# Shaping a minibinder against a 3-hydroxyacyl-ACP dehydratase

A glutamate flanked by valines and leucines is the most distinctive residue of this site, a negative charge on a largely nonpolar surface. It belongs to a Bacteroidota 3-hydroxyacyl-[acyl-carrier-protein] dehydratase, an enzyme of fatty acid synthesis.

Target: MNPLLNNYQIQQLLPHRYPIQLVDQVIEFEENKEIIALKAIGIGEPALRGHFPNFPIMPGVLLVEALGQTCALLLELTRRQWKVGDDFNVSDEQSLGVLGGVKVKMLKPVLPGTLVKLKATLDWSKGPASSLNVVAYDAINEKKIFVRGSILVAMAPKSSLSS

Starting binder: SSFSEYAIQALELKFRVSNALYNDGDVEEAREAVDAFEDFLDENPGDGDSDEYLRSVLEIYRNMLAALEAAQ

The 72-residue binder presents helices 1 and 3 to the target. Each candidate makes replacements in the reference, the best binder so far. All structures and outcomes are computed predictions, with nothing measured at the bench.

## 1. Asn23Asp + Tyr53Glu

Binder Asn23 hydrogen-bonds to the backbone of target Val102, while Tyr53 covers target Pro15, His16, Ile20 and Leu96 and hydrogen-bonds to that histidine. Predicted binding is far weaker, and no reliable pose emerges. Aspartate cannot donate a hydrogen bond, and glutamate probably suits the nonpolar patch poorly.

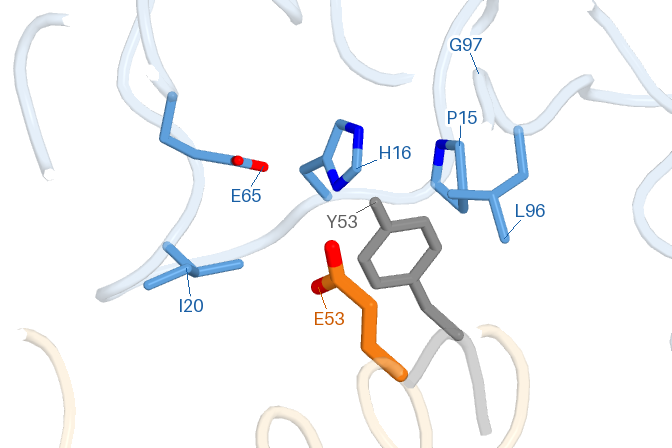
Tyr53Glu beside target Pro15, His16 and Ile20, with the old side chain gray, the new one orange and target residues blue. Each close-up shows one of several predicted models, with close polar atoms joined by dashes; the text counts only contacts that most of the models share.

## 2. Ser1Gln + Ala7Thr

Ser1 grazes target Pro46 and Arg49, and Ala7, in helix 1, rests on target Pro19. The candidate scores far below the reference and cannot be placed convincingly. Crowding by the branched threonine is a plausible cause.

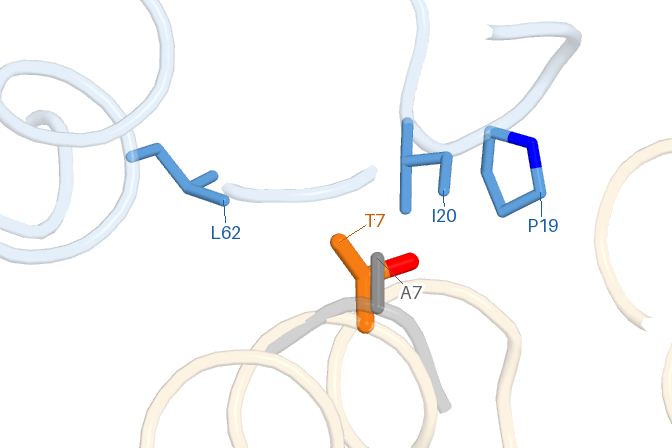
Ala7Thr with target Pro19, Ile20 and Leu62.

## 3. Phe15Leu + Gly48Glu

Phe15, in helix 1, nestles among target Val61, Val64, Glu65 and Leu99; binder Gly48 has no consistent partner. Predicted affinity decreases sharply, leaving the docking uncertain. Leucine may underfill the ring's space, though the glutamate could also contribute.

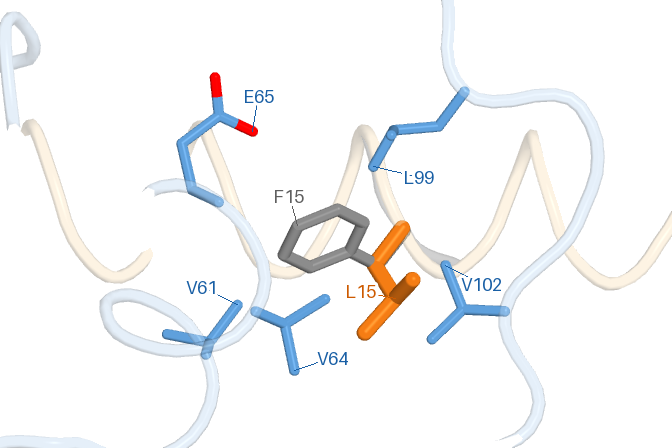
Phe15Leu among target Val61, Val64, Glu65 and Leu99.

## 4. Phe15Leu + Ser50Ala

The same leucine now accompanies a replacement of Ser50, which hydrogen-bonds to the target backbone at Arg17 and Tyr18. This pair comes out far behind in the prediction, without a settled pose. Suspicion falls on the shared Phe15Leu, although neither candidate isolates it.

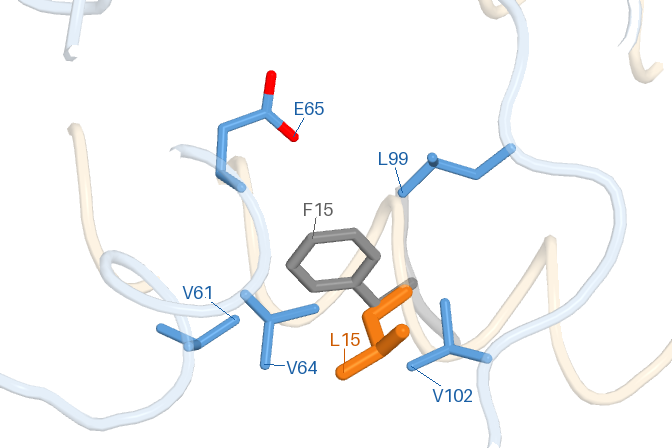
Phe15Leu with target Val61, Leu99 and Val102.

## 5. Asp47Ser + Asn63Glu

Asp47, in a binder loop, brushes target Tyr18, and Asn63, in helix 3, makes no lasting contact. The pair is predicted to boost binding and enters the reference. Contacts at both positions stay much the same, so they do not explain the gain.

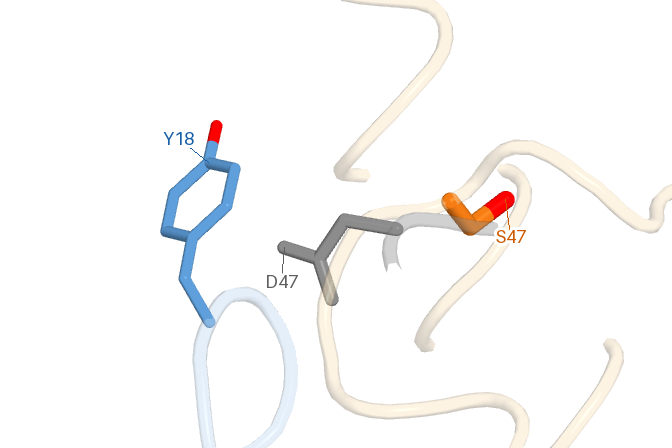
Asp47Ser next to target Tyr18.

## 6. Glu12Lys + Phe15His

Glu12 leans on target Val61, a helical turn from where binder Phe15 fills its hollow. Predicted binding is much weaker, with no dependable model of the complex. Histidine is probably too polar here, but the charge reversal may matter too.

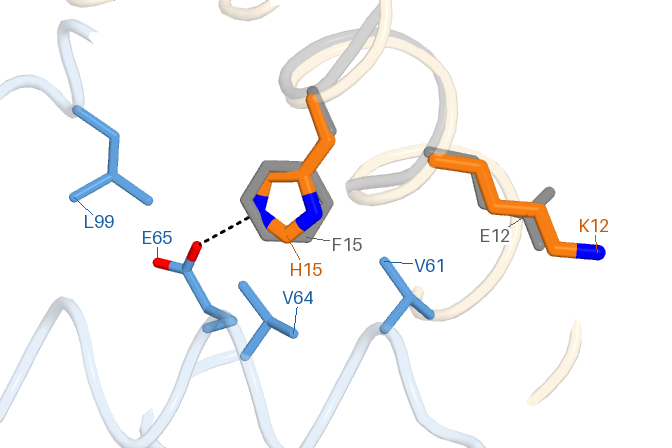
Glu12Lys + Phe15His facing target Val61, Val64, Glu65 and Leu99.

## 7. Tyr53Leu + Ile60Tyr

Along helix 3, Tyr53 covers the patch around target His16, and Ile60 meets target Leu96, Val98 and Leu161. The candidate scores below the reference. Leucine gives up target Ile20 and the His16 hydrogen bond, while the new tyrosine loses target Leu96. Contacts gained by binder Ser47, Ser56 and Val57 apparently do not compensate.

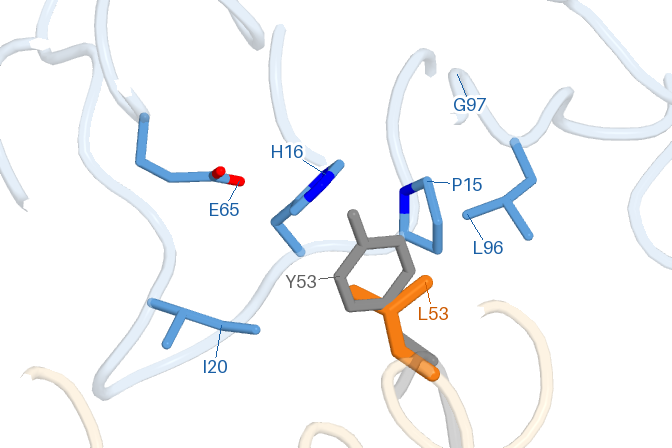
Tyr53Leu with target Pro15, His16, Ile20 and Leu96.

## 8. Ser18Ala + Ile60Trp

Ser18 hydrogen-bonds to the target backbone at Leu99 and Gly101, and Ile60 lies against target Leu96, Val98 and Leu161. Predicted affinity decreases greatly. Alanine merely touches target Gly100, while tryptophan trades target Leu96 for Ala156. Either the missing hydroxyl or the added bulk could be responsible.

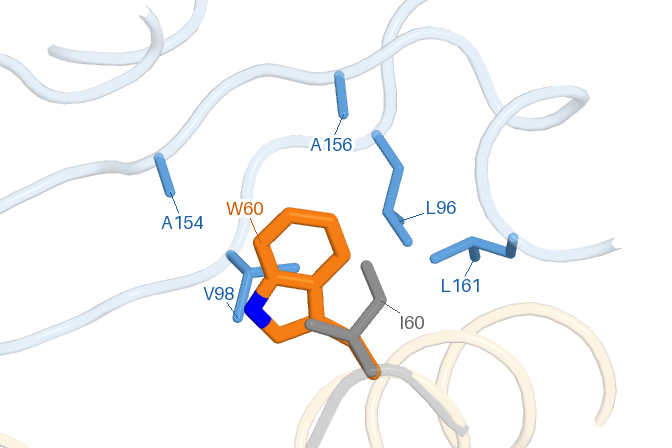
Ile60Trp among target Leu96, Val98, Ala156 and Leu161.

## 9. Ser1Asp + Tyr22Leu

Ser1 has no regular partner in this reference, and Tyr22 lies over target Gly100. The replacements are predicted to diminish binding severely. Leucine still reaches the glycine, but binder Asn23 loses its hydrogen bond to target Val102 and its contact with Lys103. A flat ring may fit better over the backbone that glycine exposes, though Asp1, skimming target Pro46 and Arg49, could share the blame.

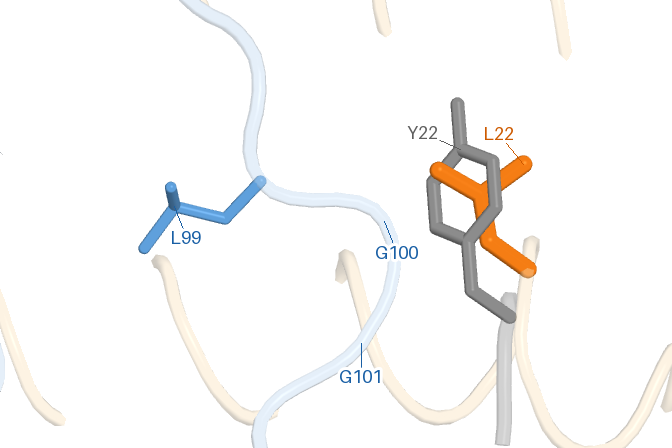
Tyr22Leu over target Leu99, Gly100 and Gly101.

## 10. Asp49Gln + Ser50Leu

Early in helix 3, Asp49 touches target Arg17, and Ser50 now sits against target Ile20. The candidate comes out behind in the prediction. Both contacts persist, but binder Phe3 leaves target Tyr18, and Ser4 moves its hydrogen bond from target Pro46 to Arg49. The larger leucine may be nudging helix 1 aside.

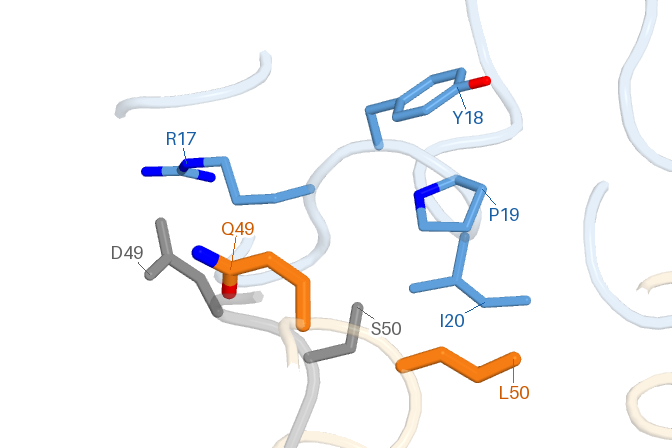
Asp49Gln + Ser50Leu beside target Arg17, Tyr18, Pro19 and Ile20.

## 11. Ser4Ala + Phe15Arg

Ser4 hydrogen-bonds to the backbone of target Pro46, and Phe15 occupies the hollow beside target Glu65. Predicted binding is far weaker, and the pose is unresolved. Despite the nearby glutamate, burying arginine among valines is probably costly, and alanine also removes a hydroxyl.

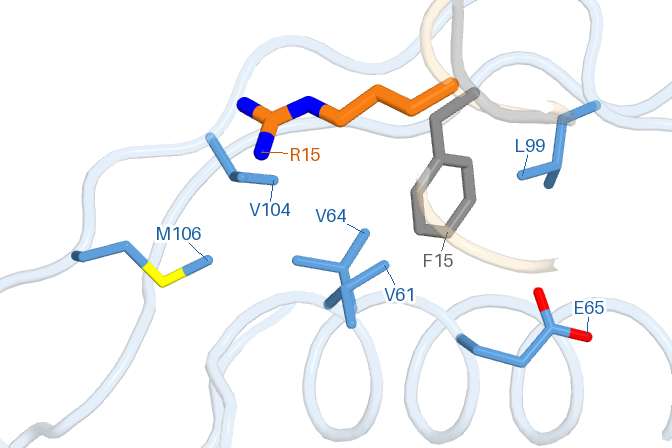
Phe15Arg laid onto the reference pose, with target Val61, Val64, Glu65 and Leu99.

## 12. Phe3Leu + Tyr53Val

Phe3 rests on target Tyr18 and Pro19, while Tyr53 spans target Pro15, His16, Ile20 and Leu96. Predicted affinity increases, and both replacements are carried forward. Leucine keeps the same partners. Valine loses target Leu96 and the His16 hydrogen bond, but retains Pro15, His16 and, unlike the earlier leucine, Ile20.

Binder Ser47 gains a hydrogen bond to the target Tyr18 backbone, Ser56 reaches target Leu161, and Val57 takes over target Leu96 from binder Ile60. A compact residue may let helix 3 settle better, but candidate 7 makes these gains too, so they cannot be the whole explanation.

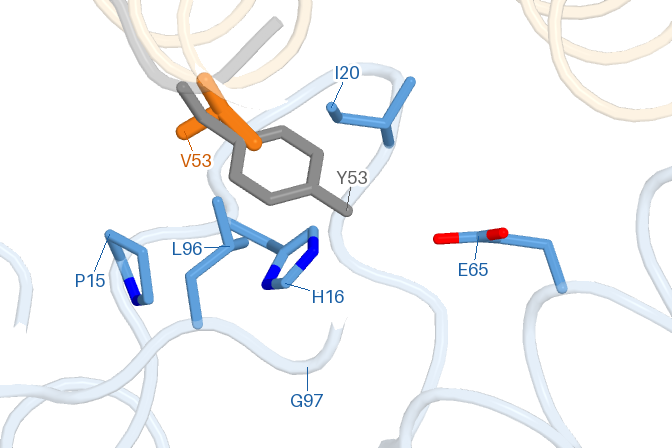
Tyr53Val with target Pro15, His16, Ile20 and Leu96.

## 13. Tyr22Phe + Ser56Asn

Tyr22 covers target Gly100, and Ser56 touches target Leu161. This candidate scores below the new reference. Both contacts survive, yet binder Val53 loses target Ile20, and hydrogen bonding to that target loop shifts from binder Ser47 to Asp49 and Ser50. Helix 3 may sit less favorably, or the tyrosine hydroxyl may matter.

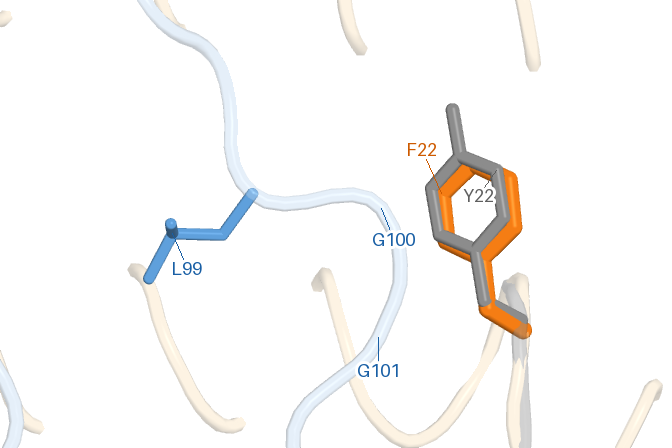
Tyr22Phe over target Leu99, Gly100 and Gly101.

## 14. Lys14Tyr + Tyr22His

Lys14 forms a salt bridge with target Glu65, two turns from where Tyr22 meets target Gly100. Predicted affinity decreases steeply, and no trustworthy pose remains. Depriving the glutamate of its countercharge is a likely cost, which cannot be separated from the histidine's effect.

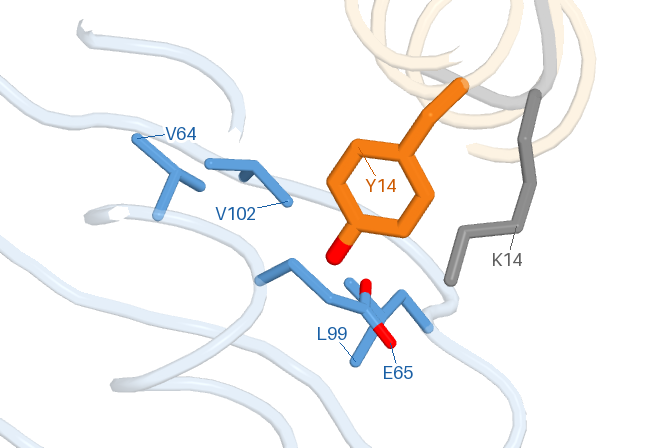
Lys14Tyr laid onto the reference pose, near target Val64, Glu65 and Leu99.

## 15. Ser18Ala + Tyr22Phe

Both binder residues engage the target strand from Leu99 to Gly101, serine through hydrogen bonds and tyrosine through packing. The pair is predicted to diminish binding. Phenylalanine stays on target Gly100, but alanine hardly reaches the strand, and binder Phe15 loses a contact with target Val102. The missing serine hydrogen bonds offer the simplest explanation, though Tyr22Phe may contribute.

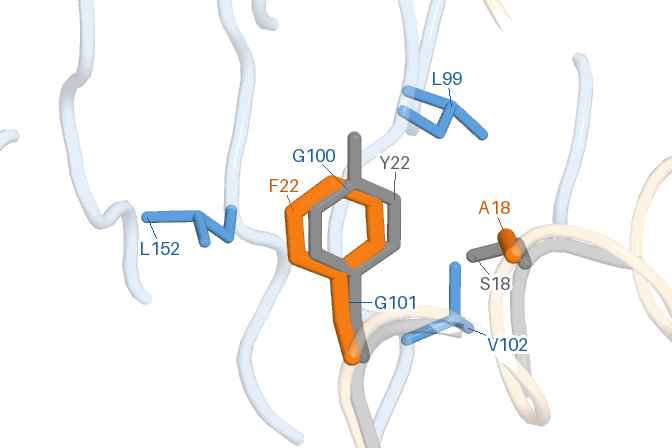
Ser18Ala + Tyr22Phe along target Leu99, Gly100, Gly101 and Val102.

## 16. Leu3Val + Glu52Leu

Leu3 contacts target Tyr18 and Pro19, while Glu52 just reaches target Lys158. Predicted binding is essentially unchanged, and the reference stays. Valine keeps both partners and the new leucine remains peripheral, suggesting that both positions have some latitude.

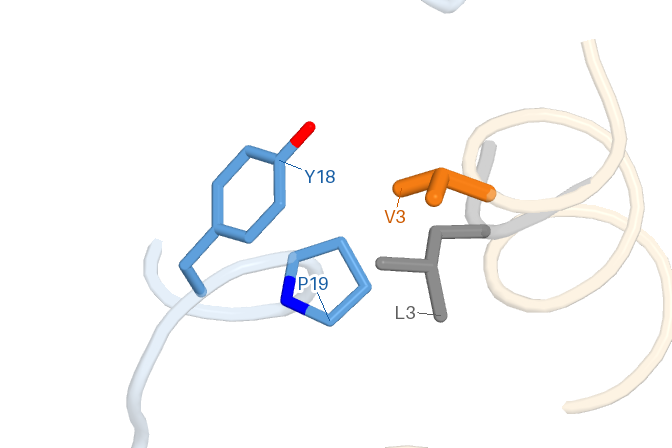
Leu3Val against target Tyr18 and Pro19.

## 17. Ser4Gln + Ala7Lys

These small binder residues each face a target proline, Ser4 bonding to the Pro46 backbone and Ala7 touching Pro19. The candidate comes out far behind in the prediction, with no clear docking. There is probably too little room for long side chains.

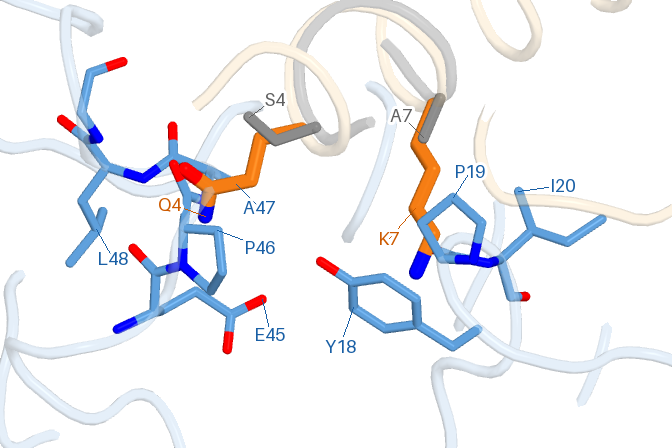
Ser4Gln + Ala7Lys laid onto the reference pose, with target Pro19, Pro46 and Ala47.

## 18. Ser1Met + Ser4Glu

Ser1 lightly touches target Arg49, and Ser4 holds the backbone of target Pro46. Predicted binding is much weaker, and the binder's placement is uncertain. Glutamate cannot donate serine's hydrogen bond, making it the likelier cause.

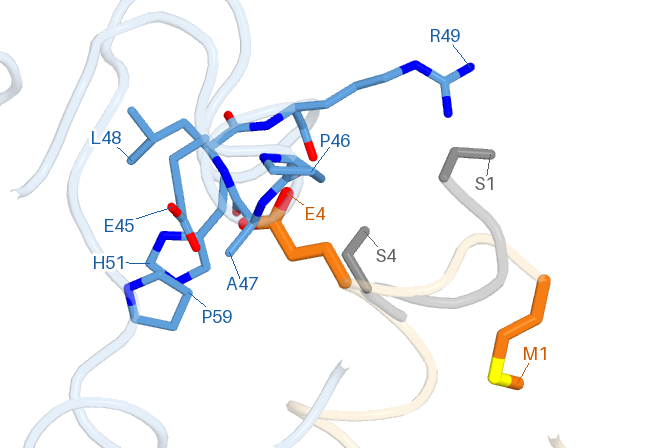
Ser1Met + Ser4Glu laid onto the reference pose, near target Glu45, Pro46 and Arg49.

## What the target wants from a binder

The best design is candidate 12, which carries Phe3Leu + Asp47Ser + Tyr53Val + Asn63Glu. It scores far above the start, with a confidently predicted interface.

Final binder: SSLSEYAIQALELKFRVSNALYNDGDVEEAREAVDAFEDFLDENPGSGDSDEVLRSVLEIYREMLAALEAAQ

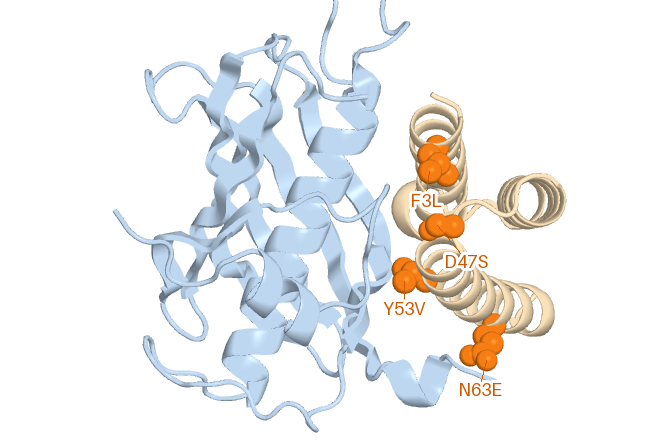
The final complex, with the target pale blue, the binder pale orange and side chains that differ from the start as orange spheres.

Because replacements come in pairs, preferences at single positions are inferences. On helix 1, the predictions favor Phe15 in the hydrophobic hollow, Lys14 paired with target Glu65, and small Ser4 and Ala7 against the target prolines. Along the target strand from Leu99 to Val102, they favor backbone hydrogen bonds from binder Ser18 and Asn23, with Tyr22 covering the glycine. Binder Ile8 and Tyr61 also support the interface but are untested.

Modest nonpolar side chains appear sufficient elsewhere on the binder: leucine or valine at 3, valine at 53 and isoleucine at 60. The predictions argue against long side chains at 4 and 7, smaller or polar ones at 15, large aromatics at 60, and giving up the salt bridge or the hydrogen bonds to the strand.